Substitutions in a minibinder against a probable nicotinate-nucleotide adenylyltransferase

The target was a probable nicotinate-nucleotide adenylyltransferase from a Planctomycetota bacterium. The site combined a helical surface with neighbouring loops, offering both nonpolar and acidic side chains, and the 84-residue binder met it with its first helix.

Target sequence: MKIGIFGGTFNPVHLGHLAACEAVHGTRGLDRVLLVPSGSPPHKQAEEGLIPGVERLEMVRIAVEGMDFLAPSAVEVERPGPSYMVDTLEILQERHPGDELLLIVGGDTVGELTTWYSWQRLFELSRIVAVNRPGFSPGFDAAGFPGISEEILRQCATDTVEMEEVDISSTRIRQAVAGGEDISSWVPGGVSEYIRTHGTYSA

Starting binder: MSEEERRRERQLLFQAEIAEFKARQKYEFARRKGEPLEELERFFRRILARLRRRFGHLPSYRKVRRRLRRLERRLIREFRRDQR

Folding the sequences together gives this model.
């Protein structure tokens, strides 16, 4: 099977995340996409207002409920310590022997991949699929990725999935909630309800 | 309603939420970048055609279609207002 791996803080998950999953699923013929909320932040708080991973995972479960090709994954939330994607991919490969893993990243993240722990290993464990604006190159070139073969980089460039630009972020959503604003156009209805009934991001 | 039909109904509602989100984003970028209104109208036509092909037989289809048509009309009105 072809399994997309979509990591993120999901604080909260929003319709931009789901649109990206849908675009890659349709364009690359994936059998499934796993949404993987990050576990513990690295050495410092990476995002102000980060709520516990179990709550972020629950919102992902709600957001994808009933969709055959989408599933939440607790693989990072259930582990202690920092969340490194290389470890996540190794665990997921063990759980999905013989399946092909496709690591889904935003096009802006491609230029940051070489800062990730054991980043070269990511290309060994998965195919990397960038989601990018139409007509915009994500930058898979030899100068940016030392030690990665030109054939692999060409494949990643070809695998790039186009999606119309979105102007929404979890930060804007959290700010809107704190300001008492309606977020129903940015998140699935179930996620909006979860945030309301639990007082999430209030204050 | 059968379990298969309920599953298809959930898929329709999910796709409708994604479509509405994408339409609002398309309007926002079209307004900001000065793209022609026709691009937004073409976007809606493609979405509605796809939804009709996949889900046109489902009980909720007409309700979803009406929601998307209302959104389209609202976004067009707002786009024209912002052109002043």
């Amino acid at each position: 099977m072809k399994i997309g791996i979509f990591g993120g803080t999901f604080n909260p998950v929003h319709l931009g995340h789901l649109a990206a999953c849908e675009a890659v699923h349709g364009t690359r013929g994936l059998d499934r996409v796993l949404l993987v909320p990050s576990g513990s932040p690295p050495h410092k708080q990476a995002e102000e207002g980060l709520i516990p991973g179990v709550e972020r995972l629950e919102m992902v479960r709600i957001a994808v409920e009933g969709m055959d090709f989408l599933a939440p994954s607790a693989v990072e939330v259930e582990r202690p310590g920092p969340s490194y994607m290389v470890d996540t991919l190794e665990i997921l490969q063990e759980r999905h022997p013989g399946d092909e893993l496709l690591l889904i990243v935003g096009g802006d993240t491609v230029g940051e991949l070489t800062t990730w722990y054991s980043w070269q290993r990511l290309f060994e464990l998965s195919r990397i699929v960038a989601v990018n604006r139409p007509g915009f190159s994500p930058g898979f070139d030899a100068a940016g990725f030392p030690g990665i073969s030109e054939e692999i980089l060409r494949q990643c460039a070809t695998d790039t999935v186009e999606m119309e630009e979105v102007d929404i972020s979890s930060t804007r959503i959290r700010q809107a909630v704190a300001g008492g604003e309606d977020i129903s156009s940015w998140v699935p209805g179930g996620v909006s309800e979860y945030i309301r009934t639990h007082g999430t991001y209030s204050a | 309603m059968s379990e298969e039909e309920r599953r298809r109904e959930r898929q329709l509602l999910f796709q409708a939420e994604i479509a509405e989100f994408k339409a609002r984003q398309k309007y926002e970028f079209a307004r900001r970048k000065g793209e022609p209104l026709e691009e937004l109208e073409r976007f809606f036509r493609r979405i509605l055609a796809r939804l009709r092909r996949r889900f046109g037989h489902l009980p909720s289809y007409r309700k979803v279609r009406r929601r998307l048509r209302r959104l389209e009309r609202r976004l067009i009105r707002e786009f024209r207002r912002d052109q002043r």

Structures and outcomes alike were computed, not measured, each binding change reflecting a model's assessment of the variant's interface. Each step modified the parent, meaning the best design so far. All substitutions were in the binder.

Step 1. Arg10 to Tyr was paired with Arg24 to Glu; the arginines had rested on target Gly66 and Ser185, respectively. Computed binding went down sharply. No reliable pose emerged. Removing two positive charges and adding a negative one may have suited this acidic site poorly.

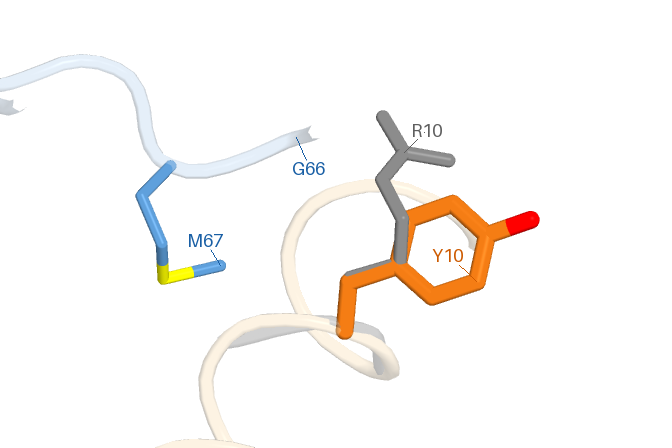
Arg10 to Tyr, laid onto the parent's pose near target Gly66 and Met67, with the old side chain gray, the new one orange and target residues blue. In every panel, a dashed line is a polar contact in that particular model; the description keeps to bonds found in a majority of the models.

Step 2. Lys26 to Tyr came with Phe29 to Met. The lysine had grazed target Glu164, while the phenylalanine lay across Glu165, Val166 and Asp167. The predicted effect was negative. Tyr26 found no lasting partner and Met29 touched only Glu164, so either the lost charge or the reduced loop coverage could have been responsible.

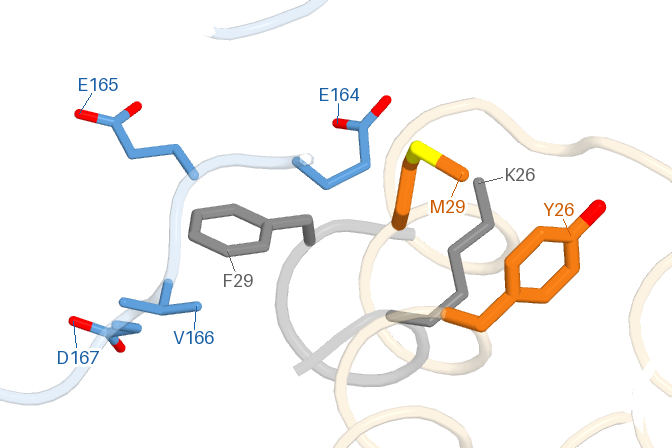
Phe29 to Met and Lys26 to Tyr beside target residues Glu164 to Asp167.

Step 3. Phe21 to Val and Gln25 to Val were made together. Phe21 had nestled among target Leu15, Gly16, Val166 and Ile168; Gln25 had touched Val166 and hydrogen-bonded to the Asp167 backbone. The variant was predicted to bind far worse. Its placement was uncertain, but valine could presumably replace neither the ring's bulk nor the amide's hydrogen bond.

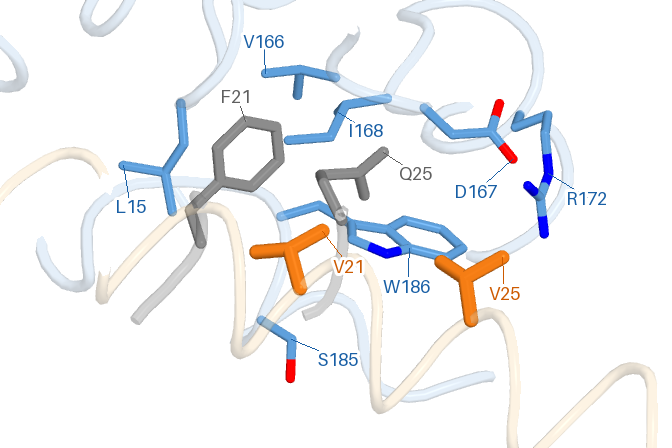
Phe21 to Val and Gln25 to Val near target Leu15, Val166, Asp167 and Ile168.

Step 4. Phe29 to Glu, alone, replaced the ring covering target Glu165 to Asp167. The substitution was predicted to be deleterious. The model settled on no dependable pose, and repulsion from the loop's carboxylates was a plausible cause.

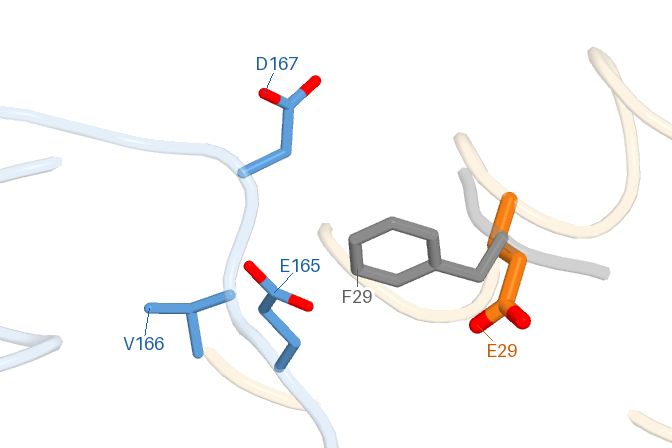
Phe29 to Glu beside target Glu165, Val166 and Asp167.

Step 5. Arg24 to His, at the contact with target Ser185, accompanied Phe29 to Glu over the acidic loop. The predicted effect was strongly negative. Again the pose was unresolved. The drop exceeded that for Glu29 alone, suggesting that Arg24 contributed through its reach or charge.

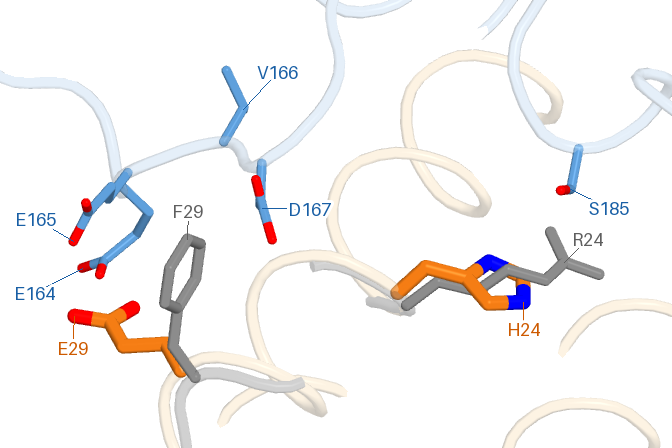
Phe29 to Glu and Arg24 to His, laid onto the parent's pose near target Glu165, Asp167 and Ser185.

Step 6. Phe21 to Asn changed only the residue seated among target Leu15, Gly16, Val166 and Ile168. Computed binding fell steeply. No trustworthy complex was obtained; a small polar amide probably left this nonpolar pocket underfilled.

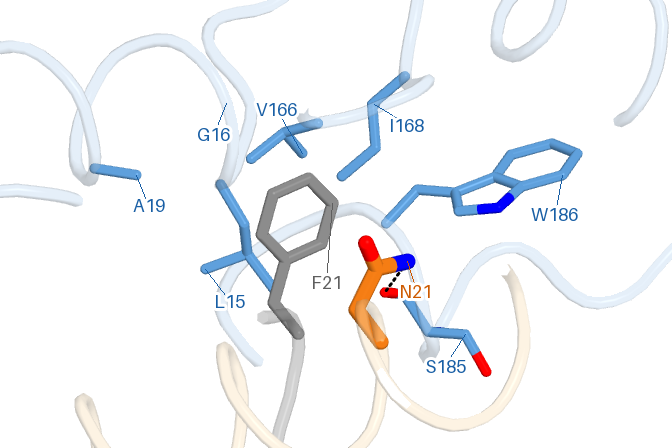
Phe21 to Asn among target Leu15, Gly16, Val166 and Ile168.

Step 7. Gln15 to Leu was combined with Phe44 to Leu. Gln15 had only brushed target Glu22, and Phe44, on the second helix, had no stable target contact. The variant was predicted to bind better and became the parent. Binder Leu15 lay against target Glu22 and Met67, while Leu44 stayed off the interface. Added nonpolar contact was a likely explanation, although neither substitution was tested alone.

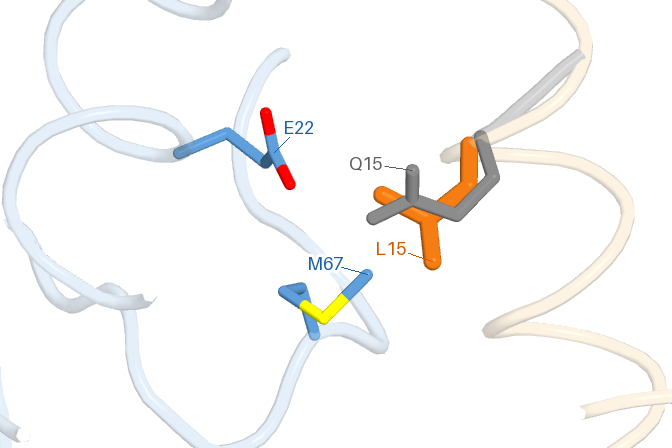
Gln15 to Leu beside target Glu22 and Met67.

Step 8. Gln11 to Arg came with Glu17 to Arg. Gln11 had touched target Met67 and hydrogen-bonded to Asp68; Glu17 had hydrogen-bonded to the Gly189 backbone. The pair was predicted to be highly deleterious. With no credible pose the cause remained open, though arginine could not have replaced glutamate as a hydrogen-bond acceptor.

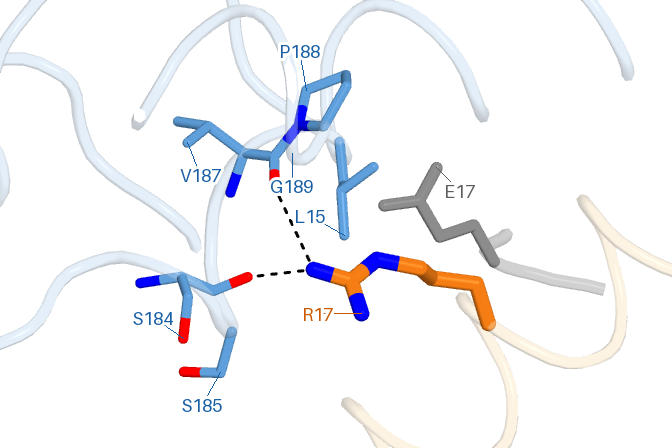
Glu17 to Arg near target Leu15, Ser184 and Gly189.

Step 9. Lys22 to Leu was joined by Phe29 to Arg. Binder Lys22 had formed a salt bridge with target Glu22, and in this parent Phe29 rested on Glu165. Computed binding went up, and both substitutions were carried forward. Leu22 met target Ala19, while Arg29 lightly touched Glu164 and Glu165. Nonpolar packing, a positive charge near the acidic loop, or both may have outweighed the lost salt bridge.

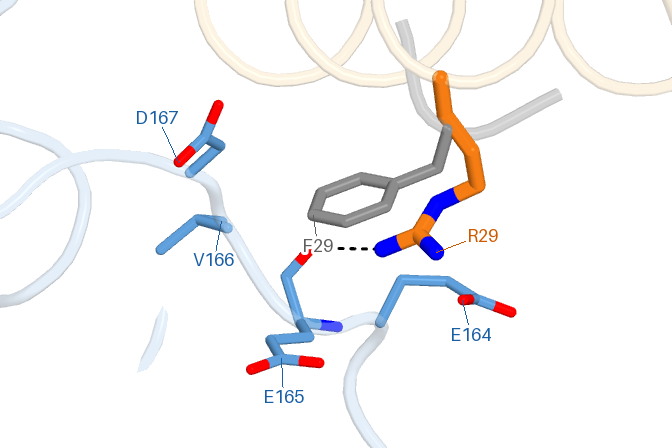
Phe29 to Arg beside target residues Glu164 to Asp167.

Step 10. Glu17 to Arg was paired with Glu72 to Lys. Glu17 had contacted target Leu15 and the Gly189 backbone; Glu72, on the third helix, had no steady partner on the target. The design was predicted to bind worse. Arg17 still touched target Leu15 but hydrogen-bonded to the Ser184 backbone instead, perhaps a poor exchange. Lys72 remained outside the interface.

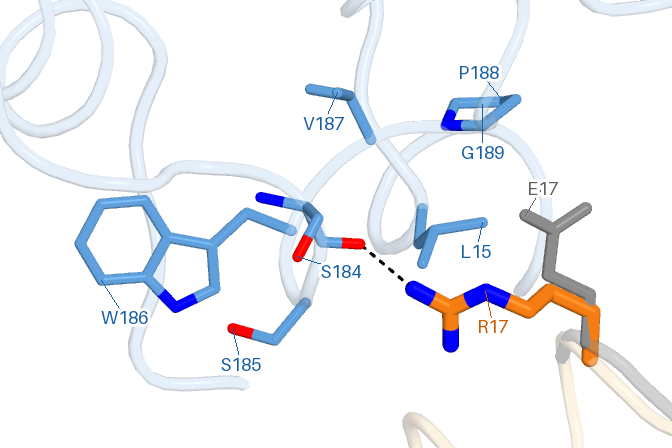
Glu17 to Arg near target Leu15, Ser184 and Gly189.

Step 11. Gln11 to Arg was made alone, at a residue now only skimming target Met67 and Asp68. The predicted effect was positive, making this the new parent. Arg11 lay against target Phe69, probably helped by its longer reach. Elsewhere, binder Phe21 gained target Trp186, Lys26 reached Glu164, and Gln25 traded its Val166 contact for a hydrogen bond to the Ile168 backbone, suggesting that the helix had reseated.

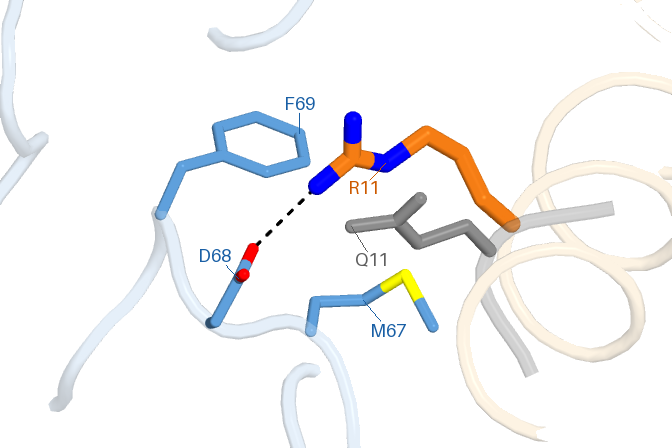
Gln11 to Arg beside target Met67, Asp68 and Phe69.

Step 12. Phe21 to Leu altered the residue enclosed by target Leu15, Gly16, Val166, Ile168 and Trp186. The variant was predicted to bind much worse. Leucine lost Gly16 and Trp186, and binder Gln25 lost its bond to Ile168. Hydrophobicity alone seemed insufficient; the pocket apparently needed the broad aromatic ring.

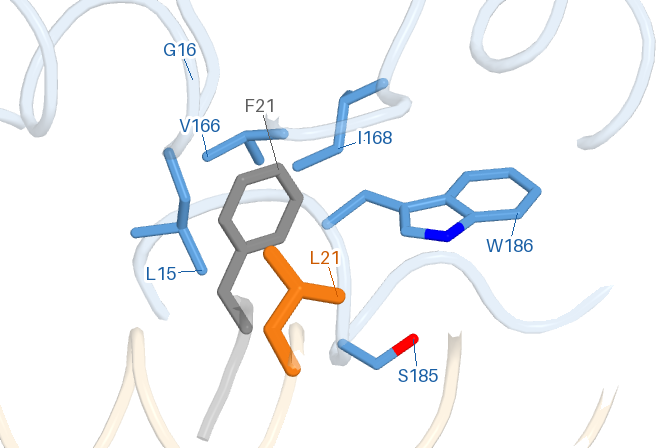
Phe21 to Leu among target Leu15, Gly16, Val166, Ile168 and Trp186.

Step 13. Arg66 to Glu reversed a charge on the third helix, where the arginine had no persistent target contact. It was predicted to be neutral, and the parent stayed. Glu66 was likewise unengaged, presumably too distant to matter.

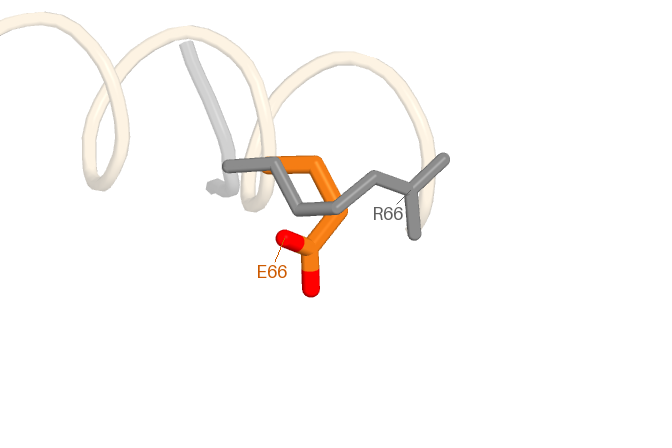
Arg66 to Glu, with no target residue close enough to draw.

Step 14. Glu72 to Lys, this time alone, changed a residue lying off the interface. Computed binding was essentially unchanged, and the substitution was not kept. Lys72 made no stable target contact. Although the parent differed, this pointed to Arg17 as the liability in step 10.

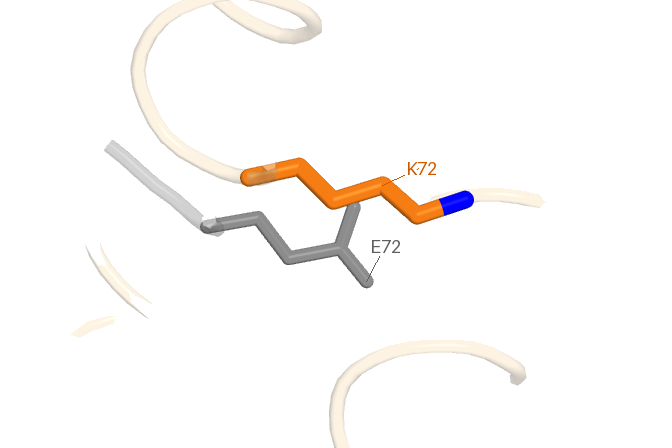
Glu72 to Lys, with no target residue close enough to draw.

Step 15. Arg11 to Gln came with Glu17 to Tyr; the old residues had leaned on target Phe69 and Leu15, respectively. Computed binding went down heavily. Both replacements kept those contacts, but binder Phe21 lost target Trp186, Gln25 lost its Ile168 bond and Arg29 left Glu165. New salt bridges from binder Arg10 to target Asp68 and Arg50 to Glu22 apparently did not compensate. Either substitution could have shifted the helix.

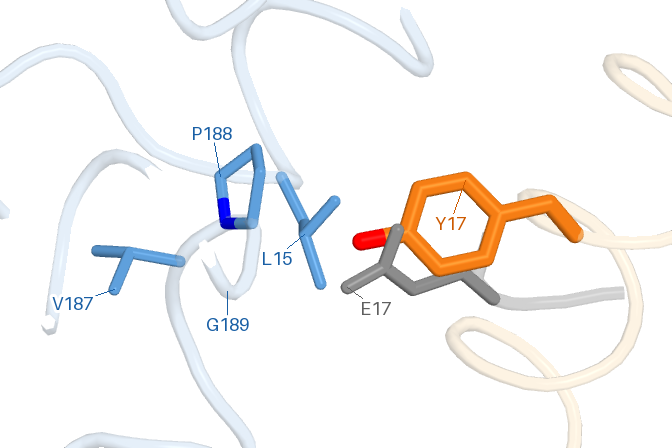
Glu17 to Tyr near target Leu15, Val187, Pro188 and Gly189.

Step 16. Leu12 to Phe, on the first helix, was paired with Arg81 to Ala, on the third; neither old residue had consistently touched the target. The predicted effect was negligible, and the parent was retained. The replacements also stayed clear of the target, which probably explained the indifference.

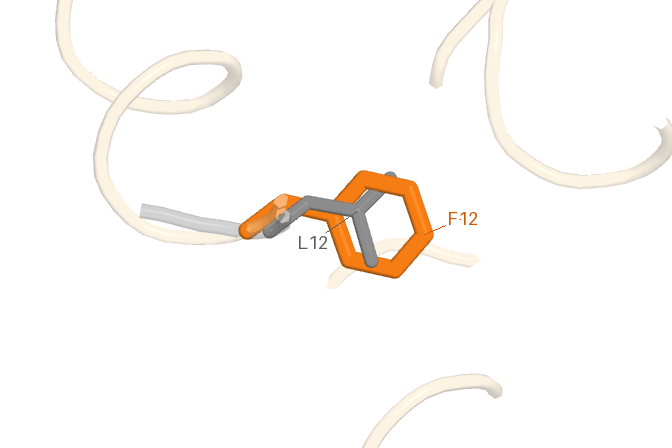
Leu12 to Phe, with no target residue close enough to draw.

The best design was that of step 11, carrying Gln11 to Arg, Gln15 to Leu, Lys22 to Leu, Phe29 to Arg and Phe44 to Leu. It was predicted to bind far better than the starting binder, with a confidently modelled interface.

Final binder: MSEEERRRERRLLFLAEIAEFLARQKYERARRKGEPLEELERFLRRILARLRRRFGHLPSYRKVRRRLRRLERRLIREFRRDQR

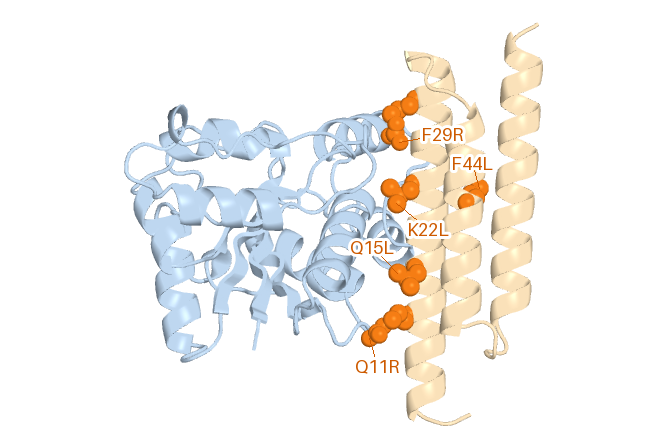
The final complex, with the target pale blue, the binder pale orange and side chains differing from the start as orange spheres.

The predictions favored a nonpolar stripe along the binder's first helix, anchored by Phe21 in the pocket of target Leu15, Gly16, Val166, Ile168 and Trp186. Binder Phe14 and Ile18, never varied, extended it over target Leu18, Ala19, Met67, Phe69 and Leu70. Leucines at binder positions 15 and 22 were compatible with predicted gains, though each arrived with another substitution.

Around that stripe, the predictions favored long polar side chains: binder Arg11 against target Phe69, Gln25 bonding to the backbone of Asp167 and Ile168, and Lys26 and Arg29 facing Glu164 and Glu165. Binder Glu17 and Arg24 appeared worth keeping, on evidence from paired substitutions. The changes to avoid were a smaller side chain at position 21, an acid at 29 and probably arginine at 17, while the substitutions tried on the third helix offered no predicted gain.